# Editing an antibody Fv against a G domain-containing protein

The target was a G domain-containing protein from Gammaproteobacteria: MSDIIALKGRGNSGKTQTIKAVFKNLKIKYPSAKITILEPNTTEIKIIIDINGIKVGLESQGDPNSRLKQSLSDFSNAKCDIIICATRTSGMTVQWVNSYSSQYNITFLQQSYVLKNSQSATNIKTANHIISVAGL

The starting Fv, with its heavy chain (HC) and light chain (LC) each numbered sequentially: VH: QVQLVQSGAEVKKPGASVKVSCKASGYKLNYRVAHWVRQAPGQGLEWMGEIRLINGETNYNEKFNTRVTMTRDTSTSTVYMELSSLRSEDTAVYYCVLGGALGFGSAEIYWGQGTTVTVSS VL: DIQLTQSPSFLSASVGDRVTITCSASTSVDYLEWYQQKPGKAPKLLIYTTSNLKSGVPSRFSGSGSGTEFTLTISSLQPEDFATYYCHQGYSSPATFGQGTKLEIK

Here is the predicted structure of the unmutated complex.
Amino acid sequence: MSDIIALKGRGNSGKTQTIKAVFKNLKIKYPSAKITILEPNTTEIKIIIDINGIKVGLESQGDPNSRLKQSLSDFSNAKCDIIICATRTSGMTVQWVNSYSSQYNITFLQQSYVLKNSQSATNIKTANHIISVAGL
Amino acid sequence: QVQLVQSGAEVKKPGASVKVSCKASGYKLNYRVAHWVRQAPGQGLEWMGEIRLINGETNYNEKFNTRVTMTRDTSTSTVYMELSSLRSEDTAVYYCVLGGALGFGSAEIYWGQGTTVTVSS
Amino acid sequence: DIQLTQSPSFLSASVGDRVTITCSASTSVDYLEWYQQKPGKAPKLLIYTTSNLKSGVPSRFSGSGSGTEFTLTISSLQPEDFATYYCHQGYSSPATFGQGTKLEIK
Repeated sequence: MSDIIALKGRGNSGKTQTIKAVFKNLKIKYPSAKITILEPNTTEIKIIIDINGIKVGLESQGDPNSRLKQSLSDFSNAKCDIIICATRTSGMTVQWVNSYSSQYNITFLQQSYVLKNSQSATNIKTANHIISVAGL
Repeated sequence: QVQLVQSGAEVKKPGASVKVSCKASGYKLNYRVAHWVRQAPGQGLEWMGEIRLINGETNYNEKFNTRVTMTRDTSTSTVYMELSSLRSEDTAVYYCVLGGALGFGSAEIYWGQGTTVTVSS
Repeated sequence: DIQLTQSPSFLSASVGDRVTITCSASTSVDYLEWYQQKPGKAPKLLIYTTSNLKSGVPSRFSGSGSGTEFTLTISSLQPEDFATYYCHQGYSSPATFGQGTKLEIK
């Protein structure tokens, strides 16, 4: 029973920061988890975190010209139990995620668009919600 | 395919406790959250709480917080709900609900057959 | 706690009718589920994440909405659709259900 949780939203809605907050909070909650960084990049993340045998793939890039398609394949091939990624509101990024429906239960969560000074709090709230939804 | 089998019906006196079991079996047993939902006769559905299977962490509905205990045994794929200090208003059908990412909102959500608990003098 | 209020609580309709049931949340939720329950049975998931049809559910069922207002629509009511319908949110703890809508076929 494997899951994809895709954070759907417009560009600049804070999706990257939300997924990075998911990673940060998982490290805090599970300090013994094994972390594999697949792409060493300070702006975006592509990471597998192993929490007590549960493999969680995290990909912060969600644009049509991004590595999202490759990351979904890489996480599926790595037998990730949970994939957490970002998409746009429609189009190819949503189609790529949906193409895994035979292997993964797919859930889209909406990233709210809010004023600039509210984005950090909104991103943290959404990150905590993603962790709760994932059962982590 | 996943099958959930709950323990059998219980008749209890006020002040007693009941422990209901829910055993999951099947090819895809990698569920992460278990919930308990009850339904009194002729009434709606009431969420009692959840347990995260990765670490046993629980989150109880405040209404039941002092009387409910949820546990799991990962080696037998079984979850348990114990309700203490039973009252007549605890008479209900108790369902275990096993889910993926969203619990109730996941496309992969499984309901047990229900366990009838009757509390009477 | 997020209270879910369904409207109507009771509905009588004929086979072939278009039926709409609404669910109002006391505060905004990002997504919502719909369940069908027949007497003596466990609830059956129809719609997850507001608008996604569960596998095996007939296409006459659909869900929509956002924020605080959500709907379940049956485009052409069938005799087997006699049941009680519940909306549900697990977005904010504690998870809550609407009070239910009992749908009877004339």

Every structure described here, and every gain, loss or lack of change in binding, was computed rather than measured.

## HC CDR2 and CDR1

The first design carried HC Asn55Trp, at a CDR2 asparagine that only grazed target Lys29 and Tyr30. Judged against the reference (the best design so far, here the starting Fv), the edit was predicted to confer greatly diminished binding. No reliable bound structure emerged. A small polar residue at the edge of a contact may have little spare room, and the bulky indole probably did not fit.

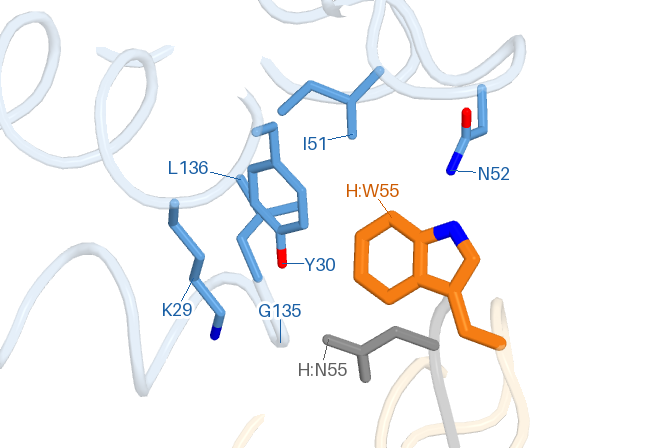
HC Asn55Trp near target Lys29 and Tyr30, with the old side chain gray, the new one orange and target residues blue. These views use one predicted model apiece and draw its polar contacts as dashes; some don't hold up in repeat predictions, and the text doesn't count them.

HC Val33Met lengthened a CDR1 residue that lightly brushed target Gly135. Our model suggested that the edit did not appreciably affect recognition of the target, and it was not kept. The methionine packed against Gly135, and HC Tyr31 gained a hydrogen bond to the backbone of target Asp81. HC Arg52 traded target Ser132 for Leu136, while HC Arg32 lost its bond to the backbone of target Met1. These gains and losses may have cancelled.

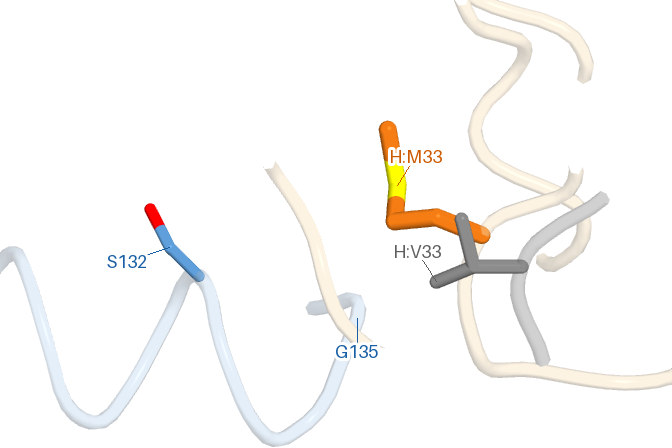
HC Val33Met beside target Ser132 and Gly135.

## LC CDR1 and CDR2

LC Tyr31Pro replaced a CDR1 ring that lay against target Leu109 and His129. This form of the binder was predicted to grip the target less tightly than the reference. Its placement was uncertain, but proline offers no aromatic face and restricts the backbone, and either could have hurt.

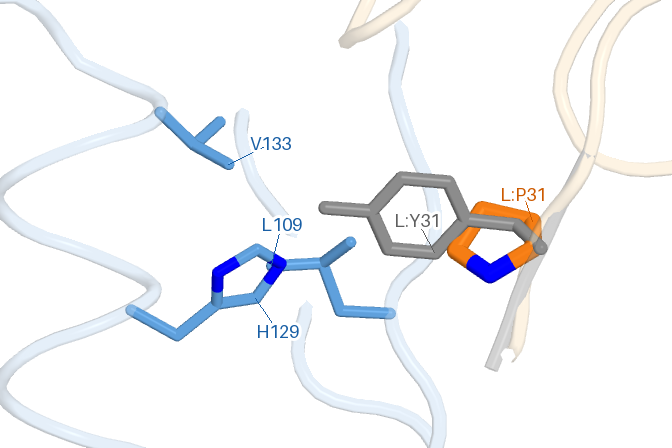
LC Tyr31Pro laid onto the reference pose, with target Leu109, His129 and Val133.

The next design modeled LC Thr49Val, at a CDR2 threonine in marginal contact with target Phe108, and it appeared to impair binding severely. The new contacts could not be assigned. Valine has nearly the shape of threonine, with a methyl in place of the hydroxyl, so the hydroxyl may have mattered, although the original light contact did not explain so large a loss.

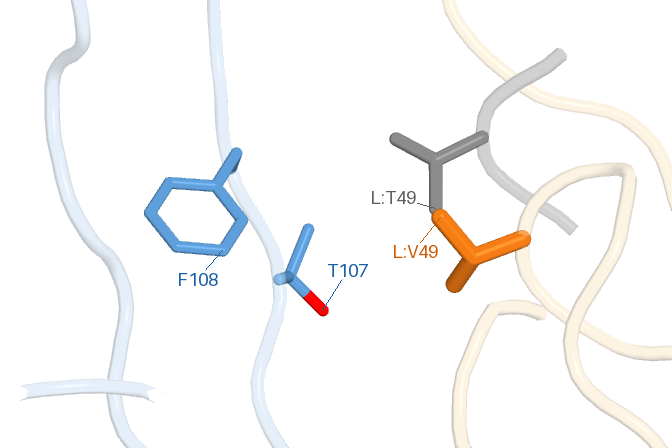
LC Thr49Val beside target Thr107 and Phe108.

LC Tyr31Phe removed only the hydroxyl from the ring resting on target Leu109 and His129. Set against the reference, the variant was a weaker predicted binder, with no dependable bound arrangement. Since both proline and phenylalanine fell short, the position seemed to need the whole tyrosine, including its polar tip.

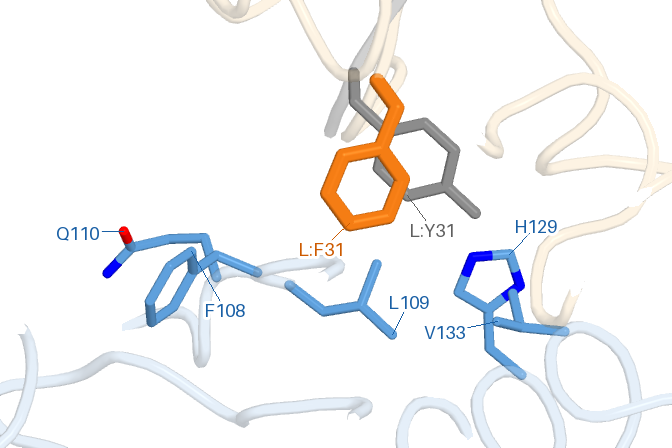
LC Tyr31Phe superimposed on the reference pose, near target Leu109, Gln110 and His129.

## Loops across both chains

HC Leu102Glu + LC Tyr31Arg put charges at two packing positions. The CDR3 leucine had rested against target Thr107 and Val133, sharing a backbone hydrogen bond with the latter, while the tyrosine met target Leu109 and His129. Judged against the reference, the pair conferred diminished binding in the prediction. The complex was too uncertain to read. Burying a charge without a partner is costly, which could have applied to either edit.

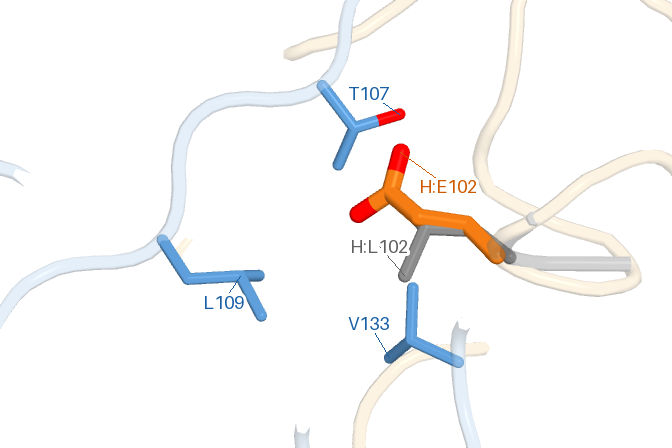
HC Leu102Glu with target Thr107, Leu109 and Val133.

HC Val33Thr + LC Asp30Arg added polarity at the valine skimming target Gly135 and reversed the charge of an aspartate with no consistent target partner. Our model suggested that the pair strongly hindered recognition. It gave no trustworthy placement, and neither edit was tested alone. Poorer electrostatics or a hydroxyl in a nonpolar spot were both plausible causes.

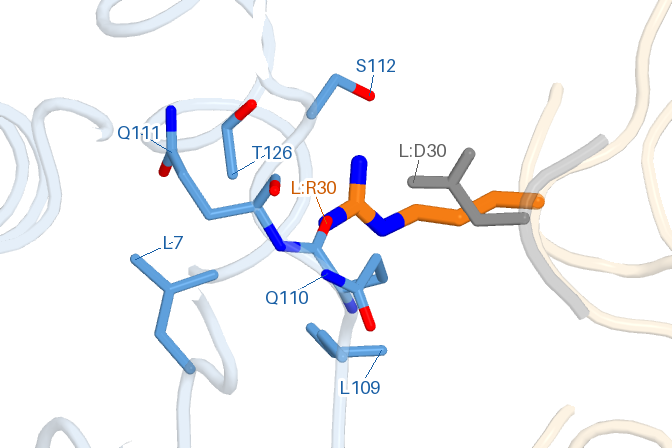
LC Asp30Arg laid onto the reference pose, near target Gln110, Gln111, Ser112 and Thr126.

HC Lys28Tyr + HC Ile54Leu changed a lysine with no stable target contact and an isoleucine that leaned on target Ile51. This form was predicted to grip the target far less tightly than the reference, and its contacts were unresolved. Leucine branches farther from the backbone than isoleucine and might have spoiled a close fit, but the new tyrosine could also have been responsible.

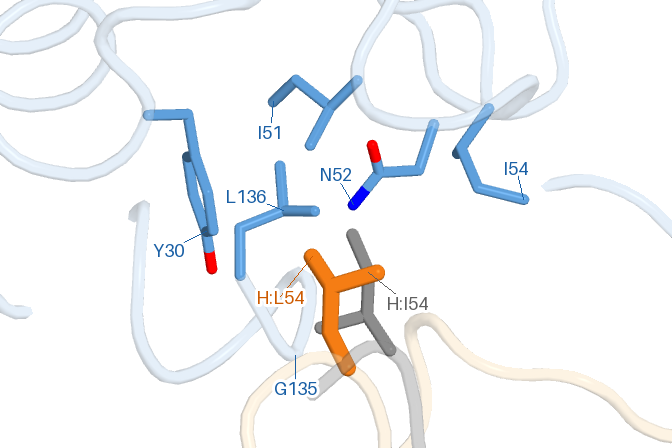
HC Ile54Leu among target Tyr30, Ile51 and Ile54.

Another design modeled HC Val33Met + HC Glu108Val, where the old valine grazed target Gly135 and the CDR3 glutamate lay against target Met1 and Asn105. The pair appeared to enhance predicted binding, and this design became the reference.

HC Met33 packed against Gly135, and HC Val108 retained the Asn105 contact. HC Tyr31 gained a hydrogen bond to the backbone of target Asp81, and HC Ile54 reached target Tyr30. Meanwhile, HC Arg52 released target Ser132 and LC Tyr91 left target His129. Because Val33Met alone had been neutral, the gain pointed to Glu108Val, by itself or in cooperation with the methionine. Valine may have spared the cost of stripping water from a carboxylate that formed no salt bridge with the target.

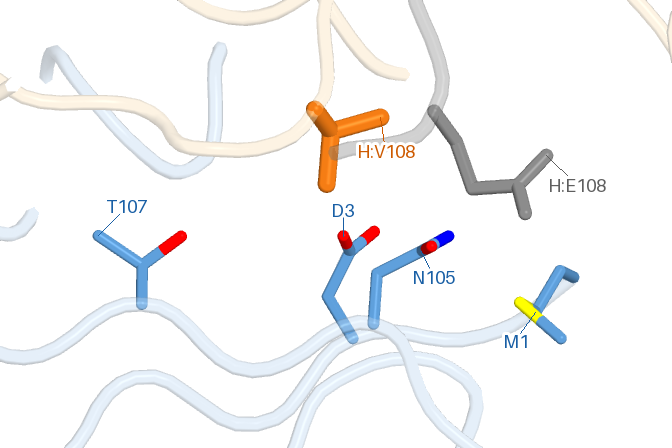
HC Glu108Val with target Met1, Asp3, Asn105 and Thr107.

HC Ile54Thr + LC Tyr48Gln altered the isoleucine now nestled among target Tyr30, Ile51 and Ile54, along with a framework tyrosine lying on target Thr107. Set against the new reference, the variant was predicted to be a much weaker binder. Both new side chains made only glancing contacts, although HC Tyr31 gained a hydrogen bond to the backbone of target Met1. Lost packing was the likely cause, but the share due to each edit was unknown.

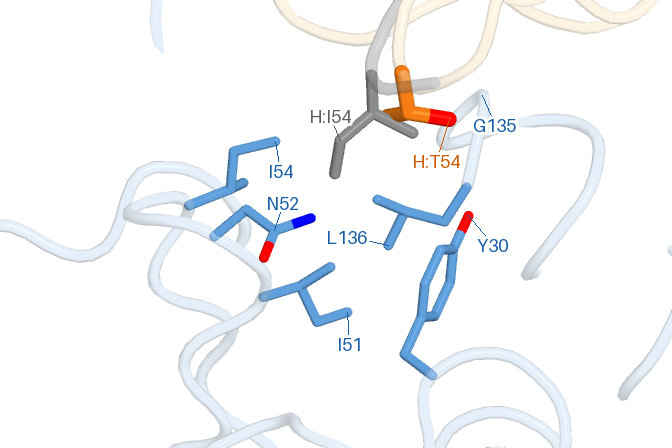
HC Ile54Thr near target Tyr30, Ile51, Ile54, Gly135 and Leu136.

## HC CDR3

HC Gly100Asp added an acidic side chain where glycine had just reached target Ser132 and Val133. Judged against the reference, it conferred sharply diminished predicted binding. The aspartate pressed against Val133, and HC Tyr27 and Tyr31 picked up contacts with target Met1. However, HC Arg32 lost its hydrogen bond to that methionine's backbone, and HC Ala107 came away from target Thr107. A side chain here probably shifted how the loop sat.

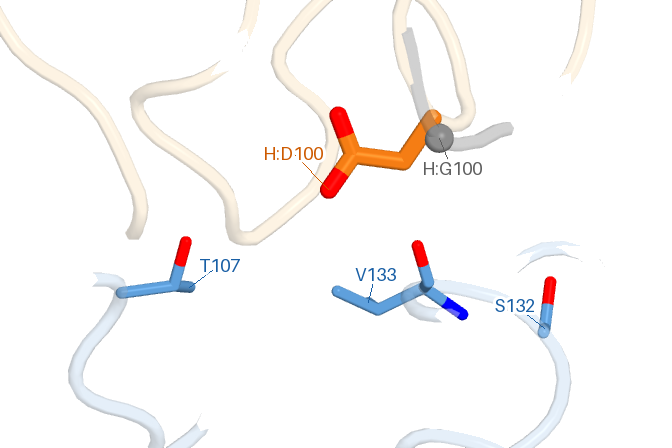
HC Gly100Asp beside target Thr107, Ser132 and Val133.

HC Ala101Gly removed the methyl from a residue that, in the current reference, only brushed target Ser132. Our model suggested that the edit enhanced recognition, and it was carried forward into the reference. The glycine's backbone formed hydrogen bonds with both the backbone and the side chain of Ser132, and HC Tyr31 bonded to the backbone of target Met1. Glycine's small size and wider range of backbone angles probably let the loop approach the target helix more closely.

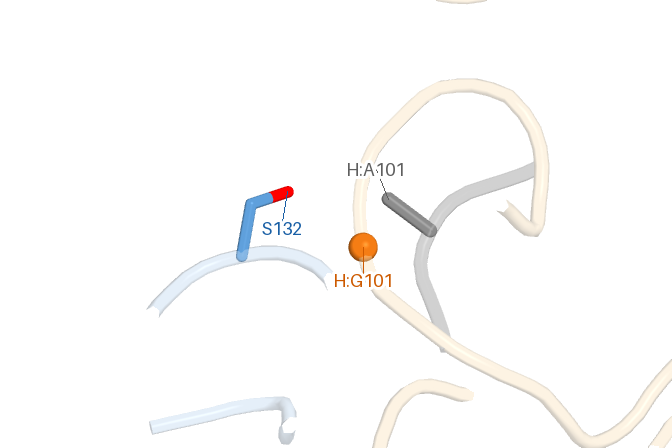
HC Ala101Gly next to target Ser132.

HC Gly103Val placed a branched side chain at a position with no lasting target contact. This form was predicted to grip the target less tightly than the reference. The valine found no partner either, and LC Asn52 lost its hydrogen bond to the backbone of target Phe108. The effect was presumably indirect, perhaps through a change in loop shape.

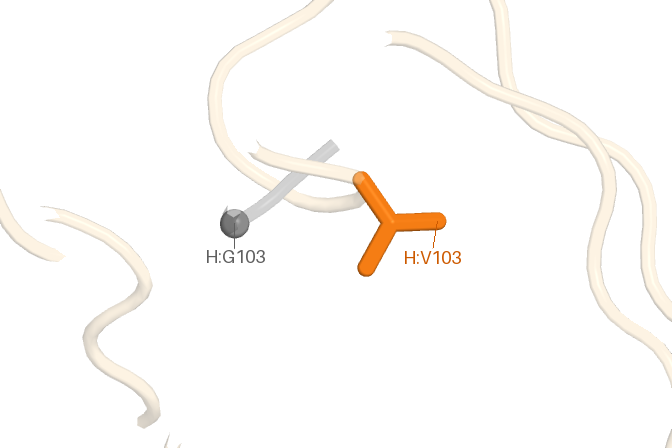
HC Gly103Val, with no target residue near enough to be drawn.

HC Gly100Leu was modeled next, again replacing the glycine that skirted target Ser132 and Val133, and it appeared to impair binding greatly. Leucine packed against target Asp3 and Val133, HC Glu57 gained a salt bridge to target Lys29, and LC Tyr31 bonded to the backbone of target Gln110. Yet HC Ala107 again left target Thr107, and LC Tyr48 lost its bond to the backbone of target Phe108. An acidic and a hydrophobic residue had now disrupted the same packing, suggesting that bulk at HC position 100 was the problem.

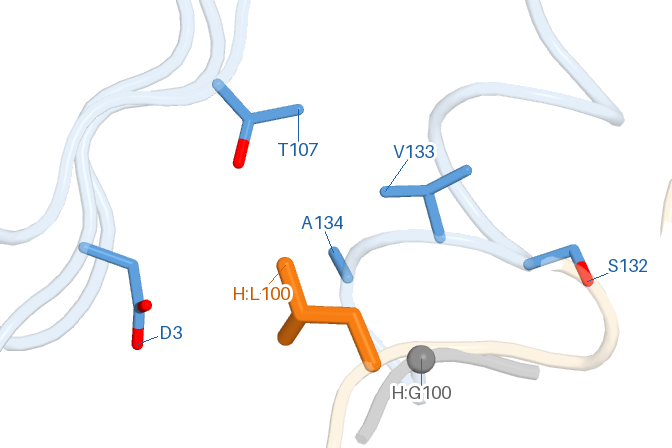
HC Gly100Leu with target Asp3, Thr107, Ser132 and Val133.

## LC CDR2 and the HC periphery

LC Asn52Phe replaced the asparagine that hydrogen-bonded to the backbone of target Phe108. Set against the reference, the variant was a roughly equivalent binder in the prediction, and it was not kept. The ring spread over target Phe108, Leu109 and Gln110, so the added packing seemed to offset the lost hydrogen bond.

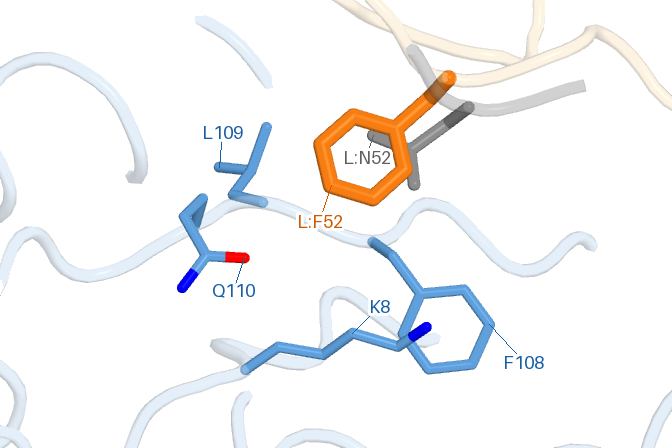
LC Asn52Phe alongside target Lys8, Phe108, Leu109 and Gln110.

HC Gly56Asp + HC Ile109Asp introduced acids in CDR2 and CDR3, at positions without persistent target contacts. Judged against the reference, the pair was predicted to confer improved binding, and both edits were kept. Neither aspartate settled against the target, so direct contacts did not explain the gain. Longer-range electrostatics or altered loop preferences were possible, and neither edit could be credited alone.

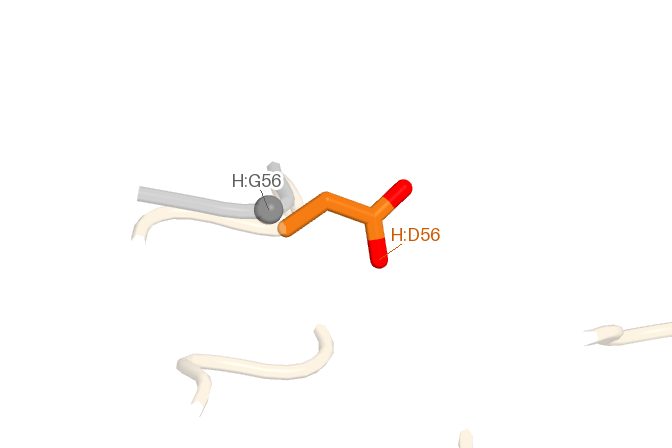
HC Gly56Asp, with no target residue within drawing distance.

## The whole interface

The best design carried HC Val33Met + HC Gly56Asp + HC Ala101Gly + HC Glu108Val + HC Ile109Asp, with the LC unchanged. It was predicted to bind far better than the starting Fv, and its interface was modeled with confidence.

Its sequence: VH: QVQLVQSGAEVKKPGASVKVSCKASGYKLNYRMAHWVRQAPGQGLEWMGEIRLINDETNYNEKFNTRVTMTRDTSTSTVYMELSSLRSEDTAVYYCVLGGGLGFGSAVDYWGQGTTVTVSS VL: DIQLTQSPSFLSASVGDRVTITCSASTSVDYLEWYQQKPGKAPKLLIYTTSNLKSGVPSRFSGSGSGTEFTLTISSLQPEDFATYYCHQGYSSPATFGQGTKLEIK

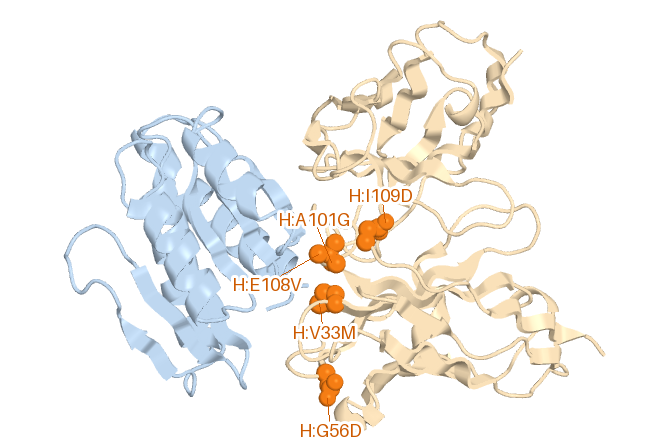
The final complex, with the target pale blue, the binder pale orange and side chains that differ from the start as orange spheres.

On the HC side, the predictions favored hydrophobic packing bordered by polar bonds. HC Ile54 sat among target Tyr30, Ile51 and Ile54, while HC Met33 and Arg52 covered the target's C-terminal end. HC Tyr31 packed against target Ile54, Asp81 and Ile82 and hydrogen-bonded to target Asp3, which also formed a salt bridge with HC Arg32. That tyrosine and both arginines were never edited, so their roles rested on the modeled structure alone.

The target strand from Asn105 to Leu109 was met by uncharged side chains: HC Ala107 and Val108, and LC Tyr48, Thr49 and Asn52. The predictions preferred threonine to valine at LC 49 and accepted either a hydrogen-bonding amide or an aromatic ring at LC 52. Along the target helix, they favored a full tyrosine at LC 31 against His129, with the acidic LC Asp30 pairing with target Lys125.

In HC CDR3, the predictions favored glycine at 100, 101 and 103, and valine over glutamate at 108 when HC Met33 was present. Aspartates at HC 56 and 109 were favored as a pair. The clearest things to avoid were bulk at HC 100, tryptophan at HC 55 and loss of the hydroxyls at LC 31 and 49. Replacing HC Ile54, HC Leu102, LC Asp30 or LC Tyr48 also looked unfavorable, although that evidence came only from paired edits.